# Changes to a minibinder against a bacterial four helix bundle protein

The target was a bacterial four helix bundle protein.

Target sequence: MLYKSHLEVPVFKLAHKLTLEIYRATEKFPRSEIYGIISQLRRAMASIPANIVEGFYRKSRKELIQFLIISRGSCGEVRYFLLLSKDLGYVNVDKYLELDSLVEEIHKQLNGWIRSLKAGA

Starting binder: MKKYKYEMLLQEIEDLIVIQVAVKDEDGNLLYVQFESFNKETGKFYVDEDSEIDEEYIEFIEEELKKSGIYTEEEIEKIIEKLEKKLNE

All structures and all effects on binding described here were computed, and none was measured.

## 1. E36→D and S37→K

Together, E36→D and S37→K in the binder's third strand were expected to reduce affinity. The small S37 had rested against target S116 and hydrogen-bonded to its backbone. Lysine bonded to the backbone of K118 instead, while D36 lost a marginal contact. Binder V18 and N39 also let go of the same helix, suggesting a poorer fit. The starting design remained the template.

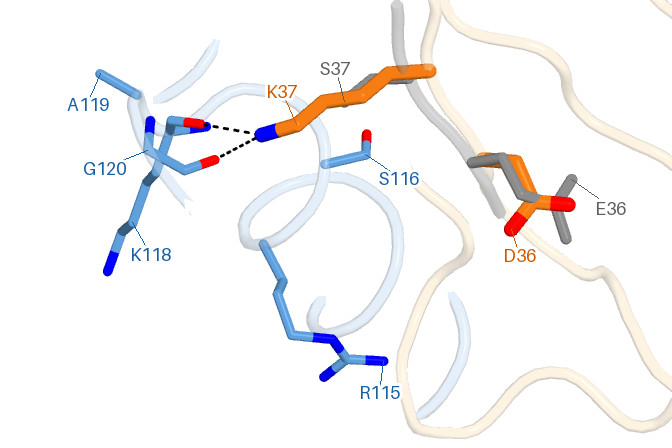
S37→K and E36→D near target S116 and K118, with old side chains gray, new ones orange and target residues blue. Dashes in these pictures mark polar contacts in a single prediction; the description keeps to bonds found in a majority of the models.

## 2. Y32→R

Y32→R, also in the third strand, made binding more likely by the model and was carried into the template. Both side chains only grazed target E105. A positive charge may suit that acidic neighbor, but no salt bridge appeared to confirm this.

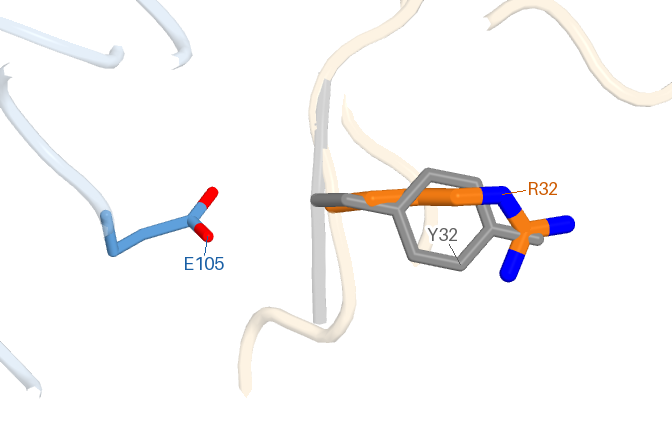
Y32→R beside target E105.

## 3. N39→D and E64→L

Predicted affinity fell with N39→D and E64→L, and both were dropped. In the third strand, N39 had hydrogen-bonded to the backbone of target G120. Aspartate lacks the amide's donor group and lost that bond, a plausible cost. Position 64, in the binder's helix, had no lasting target contact either way.

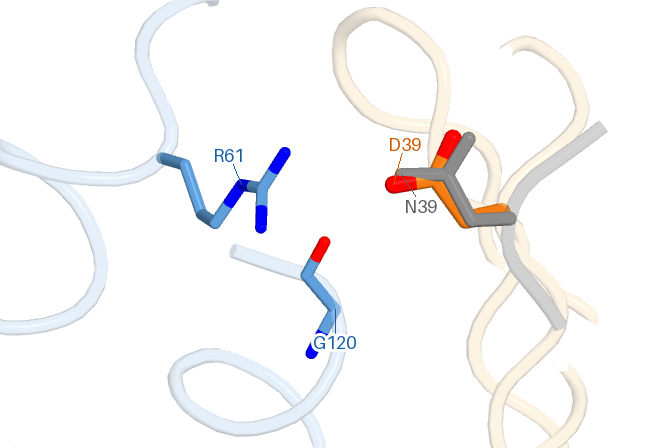
N39→D near target R61 and G120.

## 4. L9→A, E14→N, L16→Y and E49→D

The combination of L9→A, E14→N, L16→Y and E49→D was expected to reduce affinity sharply and was discarded. In the binder's loops, N14 gave up the salt bridge to target R61, and the shorter D49 no longer reached R115. In the strands, A9 lost target V9, and Y16 traded packing on L117 and G120 for R61 and A119. Any of these could have contributed.

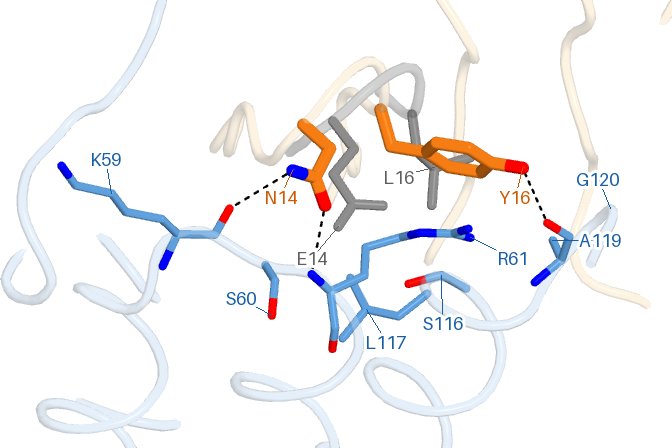
L16→Y and E14→N among target K59, R61, L117 and A119.

## 5. Q20→M and Y46→W

With Q20→M and Y46→W, expected affinity was essentially unchanged, so the template stood. In the second strand, methionine packed against target W113, which glutamine had only brushed. In the fourth, tryptophan covered target R115, S116 and A119 as tyrosine had, suggesting that either aromatic ring can serve.

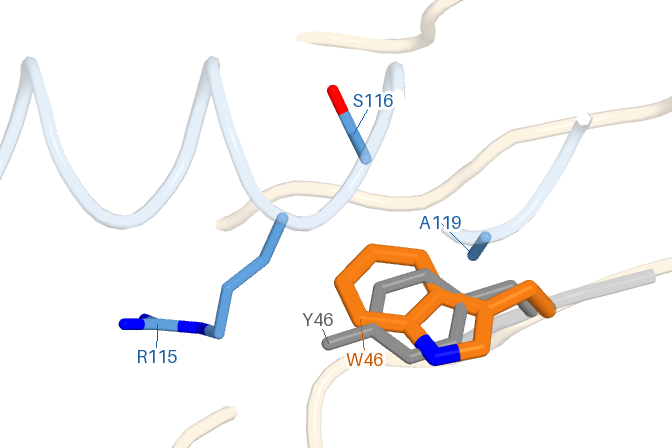
Y46→W against target R115, S116 and A119.

## 6. Q20→N and L31→I

The binder was less likely to bind, by the model, after Q20→N and L31→I, and neither was kept. N20 gained packing and a hydrogen bond with target Y3, while third-strand position 31 stayed at the fringe of E105. These contacts did not explain the decline.

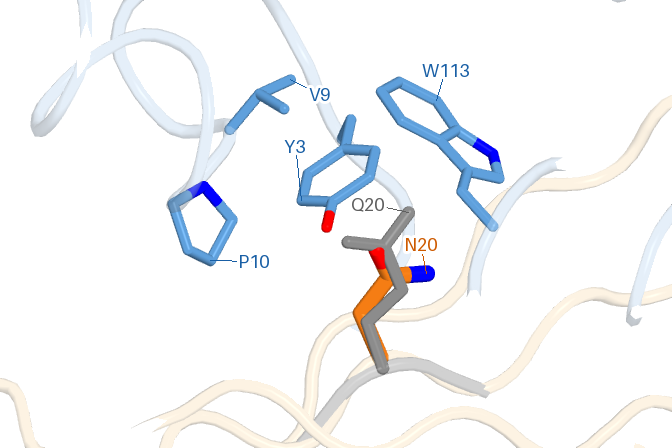
Q20→N near target Y3, P10 and W113.

## 7. Q11→V

Q11→V in the first strand left predicted affinity about level and was not adopted. Glutamine had packed on target W113 and hydrogen-bonded to it, whereas valine only skimmed W113 and F56. The bond thus seemed dispensable, perhaps because binder V18 picked up contact with W113.

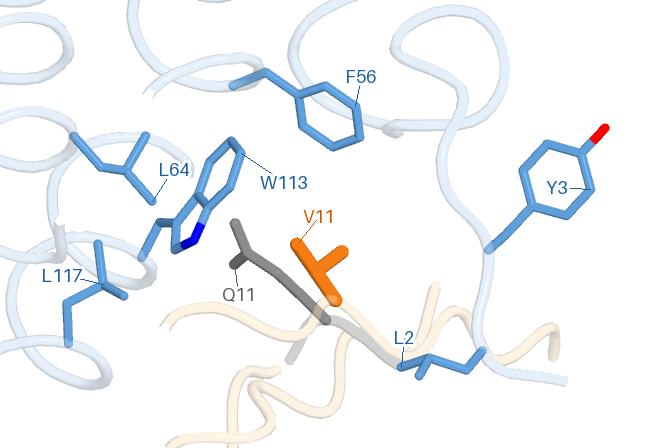
Q11→V near target F56 and W113.

## 8. L9→V

The model found binding about equally likely with L9→V, and the template kept leucine. The shorter first-strand side chain lost target V9 but still lay against Y3, which was apparently sufficient.

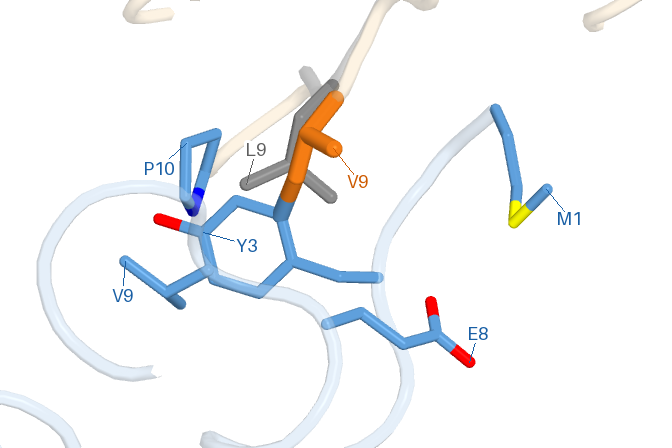
L9→V beside target Y3 and V9.

## 9. R32→Q and Y46→R

R32→Q with Y46→R lowered expected affinity and was rejected. Of tyrosine's target partners, R46 retained only A119, and binder S37 lost its hold on S116. Replacing a flat ring with a positive charge near target R115 was probably unfavorable, although Q32 also removed the arginine gained in round 2.

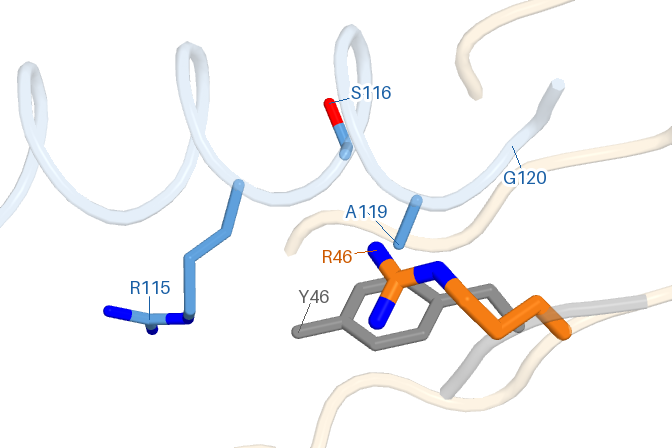
Y46→R near target R115, S116 and A119.

## 10. D27→N

No real shift in affinity was predicted for D27→N, which was left out. This binder loop position had no sustained target contact with or without its charge.

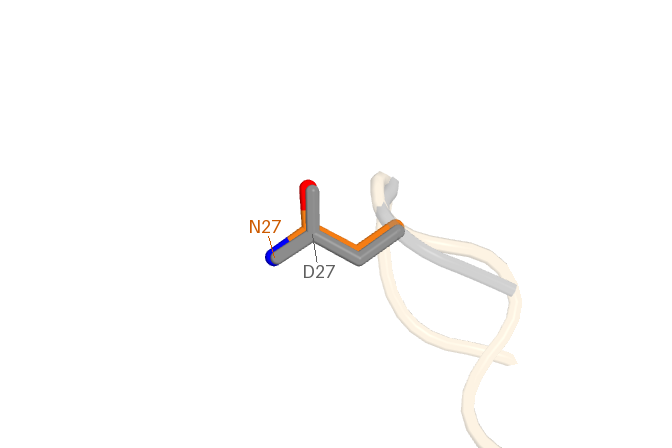
D27→N, with no target residue close enough to be drawn.

## 11. V18→I, F35→H, E36→V and N39→D

Combining the strand changes V18→I, F35→H, E36→V and N39→D made binding less likely by the model, so the template stayed. I18 added contact with target S116, while V36 lost it. H35 kept phenylalanine's partners and bonded to the backbone of W113. D39 exchanged its bond to G120 for a salt bridge with R61. These polar gains may not have offset a less hydrophobic ring at 35 and the loss of the binder's D48 and E49 contacts with R115.

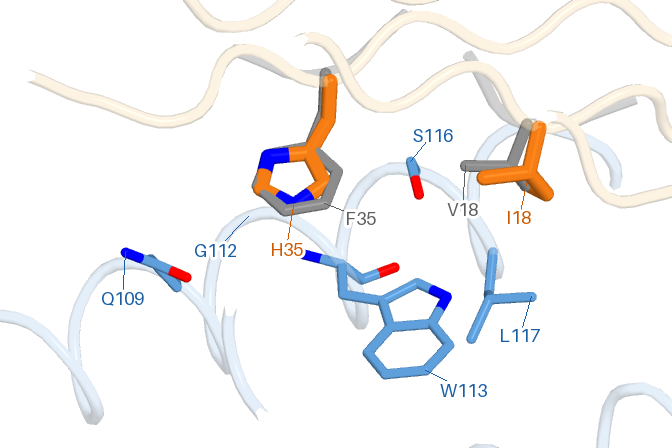
F35→H and V18→I along target Q109, W113, S116 and L117.

## 12. F35→M and Y46→L

A large drop in affinity was expected from F35→M and Y46→L, and neither was retained. F35 had lain across target Q109, G112 and W113; methionine lost Q109. L46 reached only A119, leaving R115 and S116. Both replacements were hydrophobic, so the broad shape of one or both rings probably mattered.

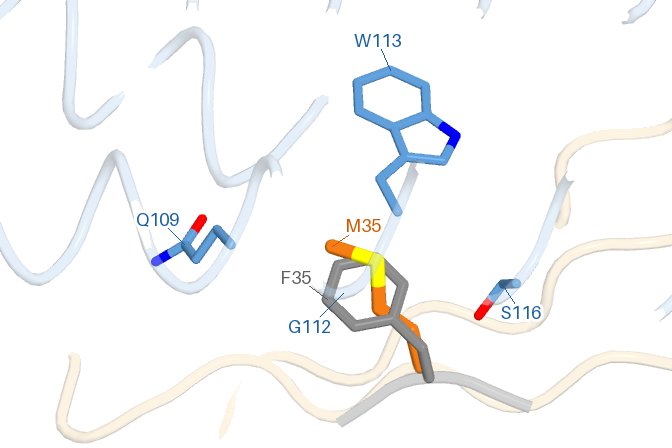
F35→M over target Q109, G112 and W113.

## 13. E64→M

E64→M made little difference to predicted affinity and was not kept. Neither side chain on the binder's helix engaged the target steadily. This tolerance hinted that N39→D was the costlier change in round 3.

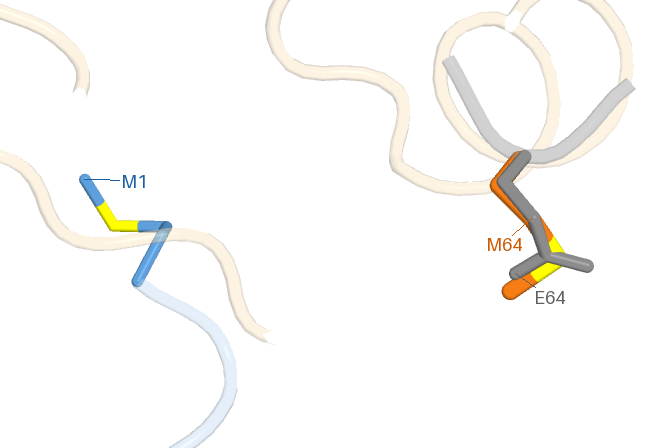
E64→M with target M1.

## 14. D48→N

On its own, D48→N was expected to reduce affinity, and the template kept aspartate. This binder loop residue had formed a salt bridge with target R115, which the similarly sized but neutral amide hardly reached. Binder Y46 and E49 also stopped packing on R115, so the charge appeared to anchor this patch.

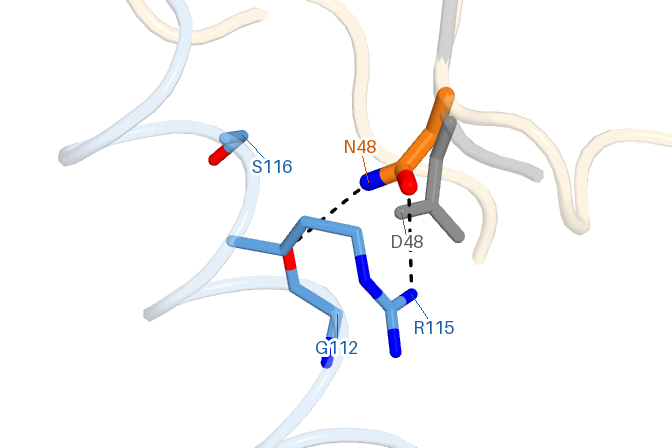
D48→N near target G112 and R115.

## 15. L9→K, Q20→N, D48→A and E64→K

By the model, L9→K, Q20→N, D48→A and E64→K together made binding less likely, and all were dropped. K9 formed a salt bridge with target E8, N20 packed on Y3, and K64 reached M1. However, A48 could not pair with R115, and binder E49 and D50 lost their contacts there too. As in round 14, that loss may have been decisive.

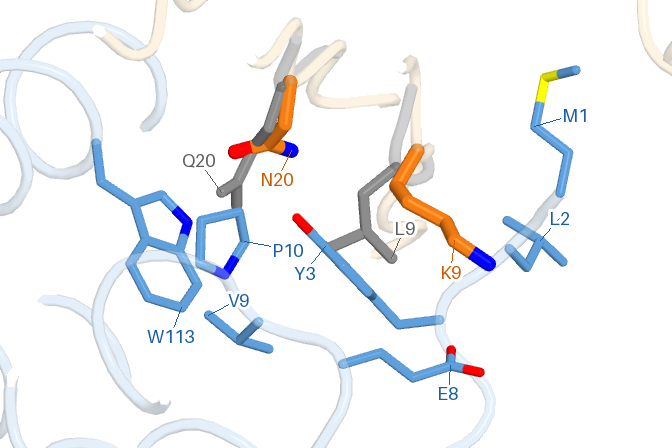
L9→K and Q20→N near target Y3, E8 and W113.

## 16. M8→I and A22→T

M8→I and A22→T were expected to enhance affinity, and both entered the template. In the first strand, I8 gave up a faint contact with target M1; in the second, T22 remained at the edge of P10. Binder L30 began packing on E105, but the contacts explained little. Both new residues are beta-branched and may have steadied their strands.

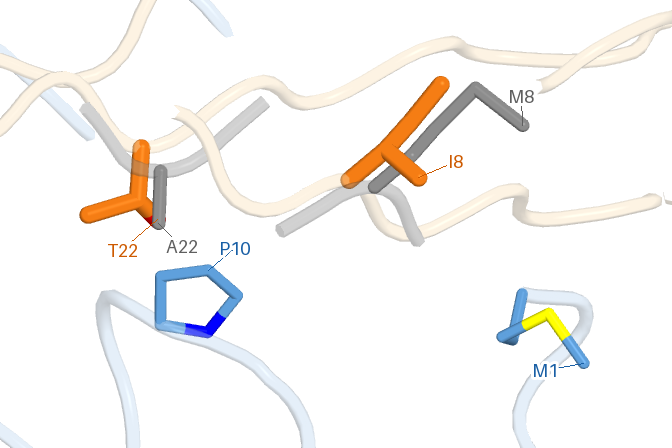
M8→I and A22→T with target M1 and P10.

## 17. L9→V, Q20→M, L30→F and Y71→F

Predicted affinity rose with L9→V, Q20→M, L30→F and Y71→F, giving a new template. V9 held on to target Y3 and E8, and M20 packed against W113. In the binder's loops, F30 rested on E105 as leucine had, and F71 made no steady target contact. V9 and M20 had appeared in neutral rounds, so the gain could have come from either phenylalanine or from the combination.

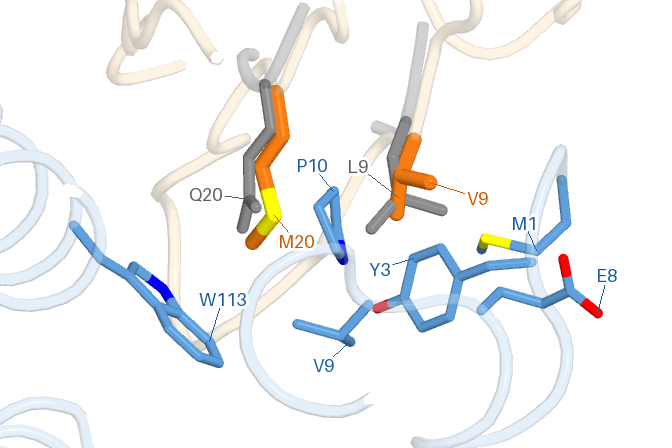
L9→V and Q20→M near target Y3, E8 and W113.

## 18. S37→E

S37→E alone made the binder far less likely to bind, by the model, and was discarded. Glutamate hydrogen-bonded to target S116 and the backbone of G120, but lost serine's packing and backbone bond at S116. Binder V18, K44 and Y46 all lost contacts with that helix. As with lysine in round 1, a long side chain seemed to fit poorly.

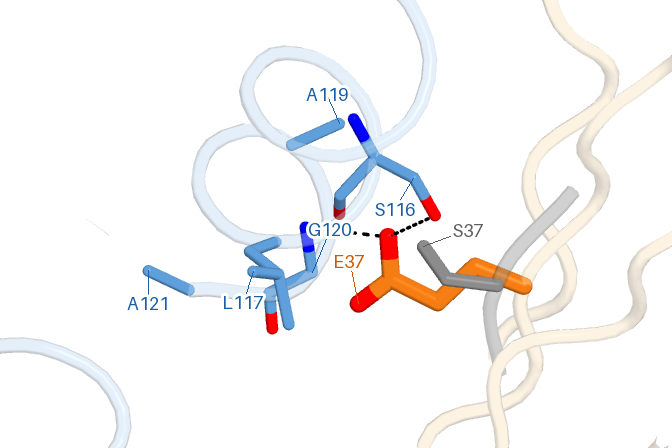
S37→E near target S116, L117 and G120.

## 19. F35→Q and E49→R

Expected affinity dropped steeply with F35→Q and E49→R, leaving the template unchanged. Q35 hydrogen-bonded to the backbone of target Q109 and W113 but offered no aromatic face. R49 replaced a salt bridge to target R115 with a nearby like charge. Repulsion and poorer packing were both plausible causes.

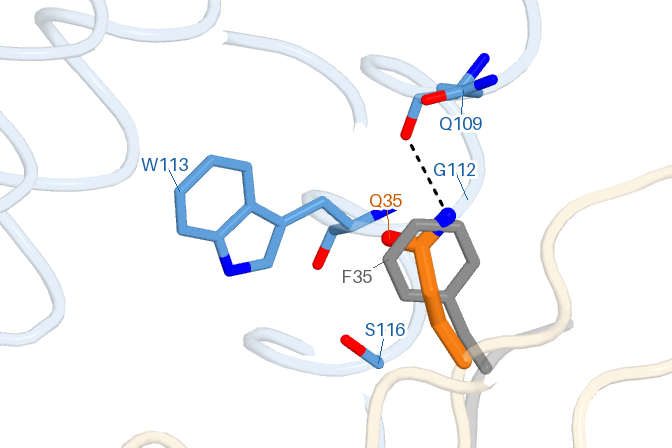
F35→Q over target Q109, G112 and W113.

## The final design

The best design came from round 17 and was predicted to bind far better than the start, with a confidently modelled interface. It carried M8→I, L9→V, Q20→M, A22→T, L30→F, Y32→R and Y71→F.

Final binder: MKKYKYEIVLQEIEDLIVIMVTVKDEDGNFLRVQFESFNKETGKFYVDEDSEIDEEYIEFIEEELKKSGIFTEEEIEKIIEKLEKKLNE

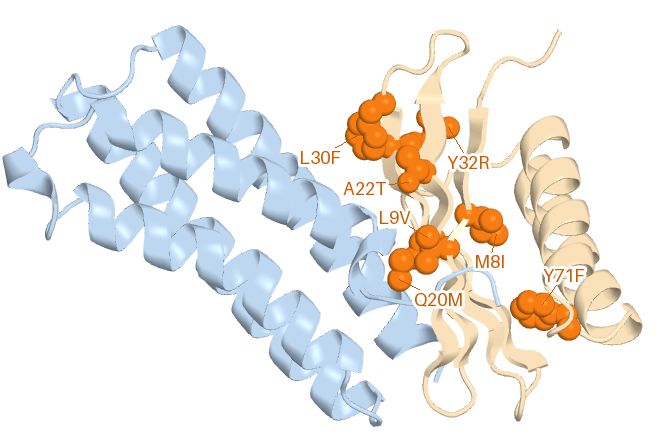
The final complex, with the target pale blue, the binder pale orange and side chains that differ from the start as orange spheres.

## What this target wants

The predictions favored binder strands lying closely along the target helix from Q109 to G120. They supported phenylalanine at binder position 35 over G112 and W113, an aromatic residue at 46 over R115 to A119, and a small serine at 37 against S116. Binder L16 and V18 supplied hydrophobic cover for target L117, and N39 a hydrogen bond to G120.

The target's arginines were met by acidic binder loops: D48, E49 and D50 at R115, and E14 beside I13 at R61. Of these, only D48 was changed in isolation. Binder positions 9, 11, 27 and 64 tolerated the single changes tried, and the predicted gains came largely from the margins, including arginine at 32 near target E105.

The predictions argued against long side chains at binder position 37, removing negative charge or adding positive charge near target R115, and giving up the rings at 35 and 46. New hydrogen bonds or salt bridges did not rescue designs that disturbed this core.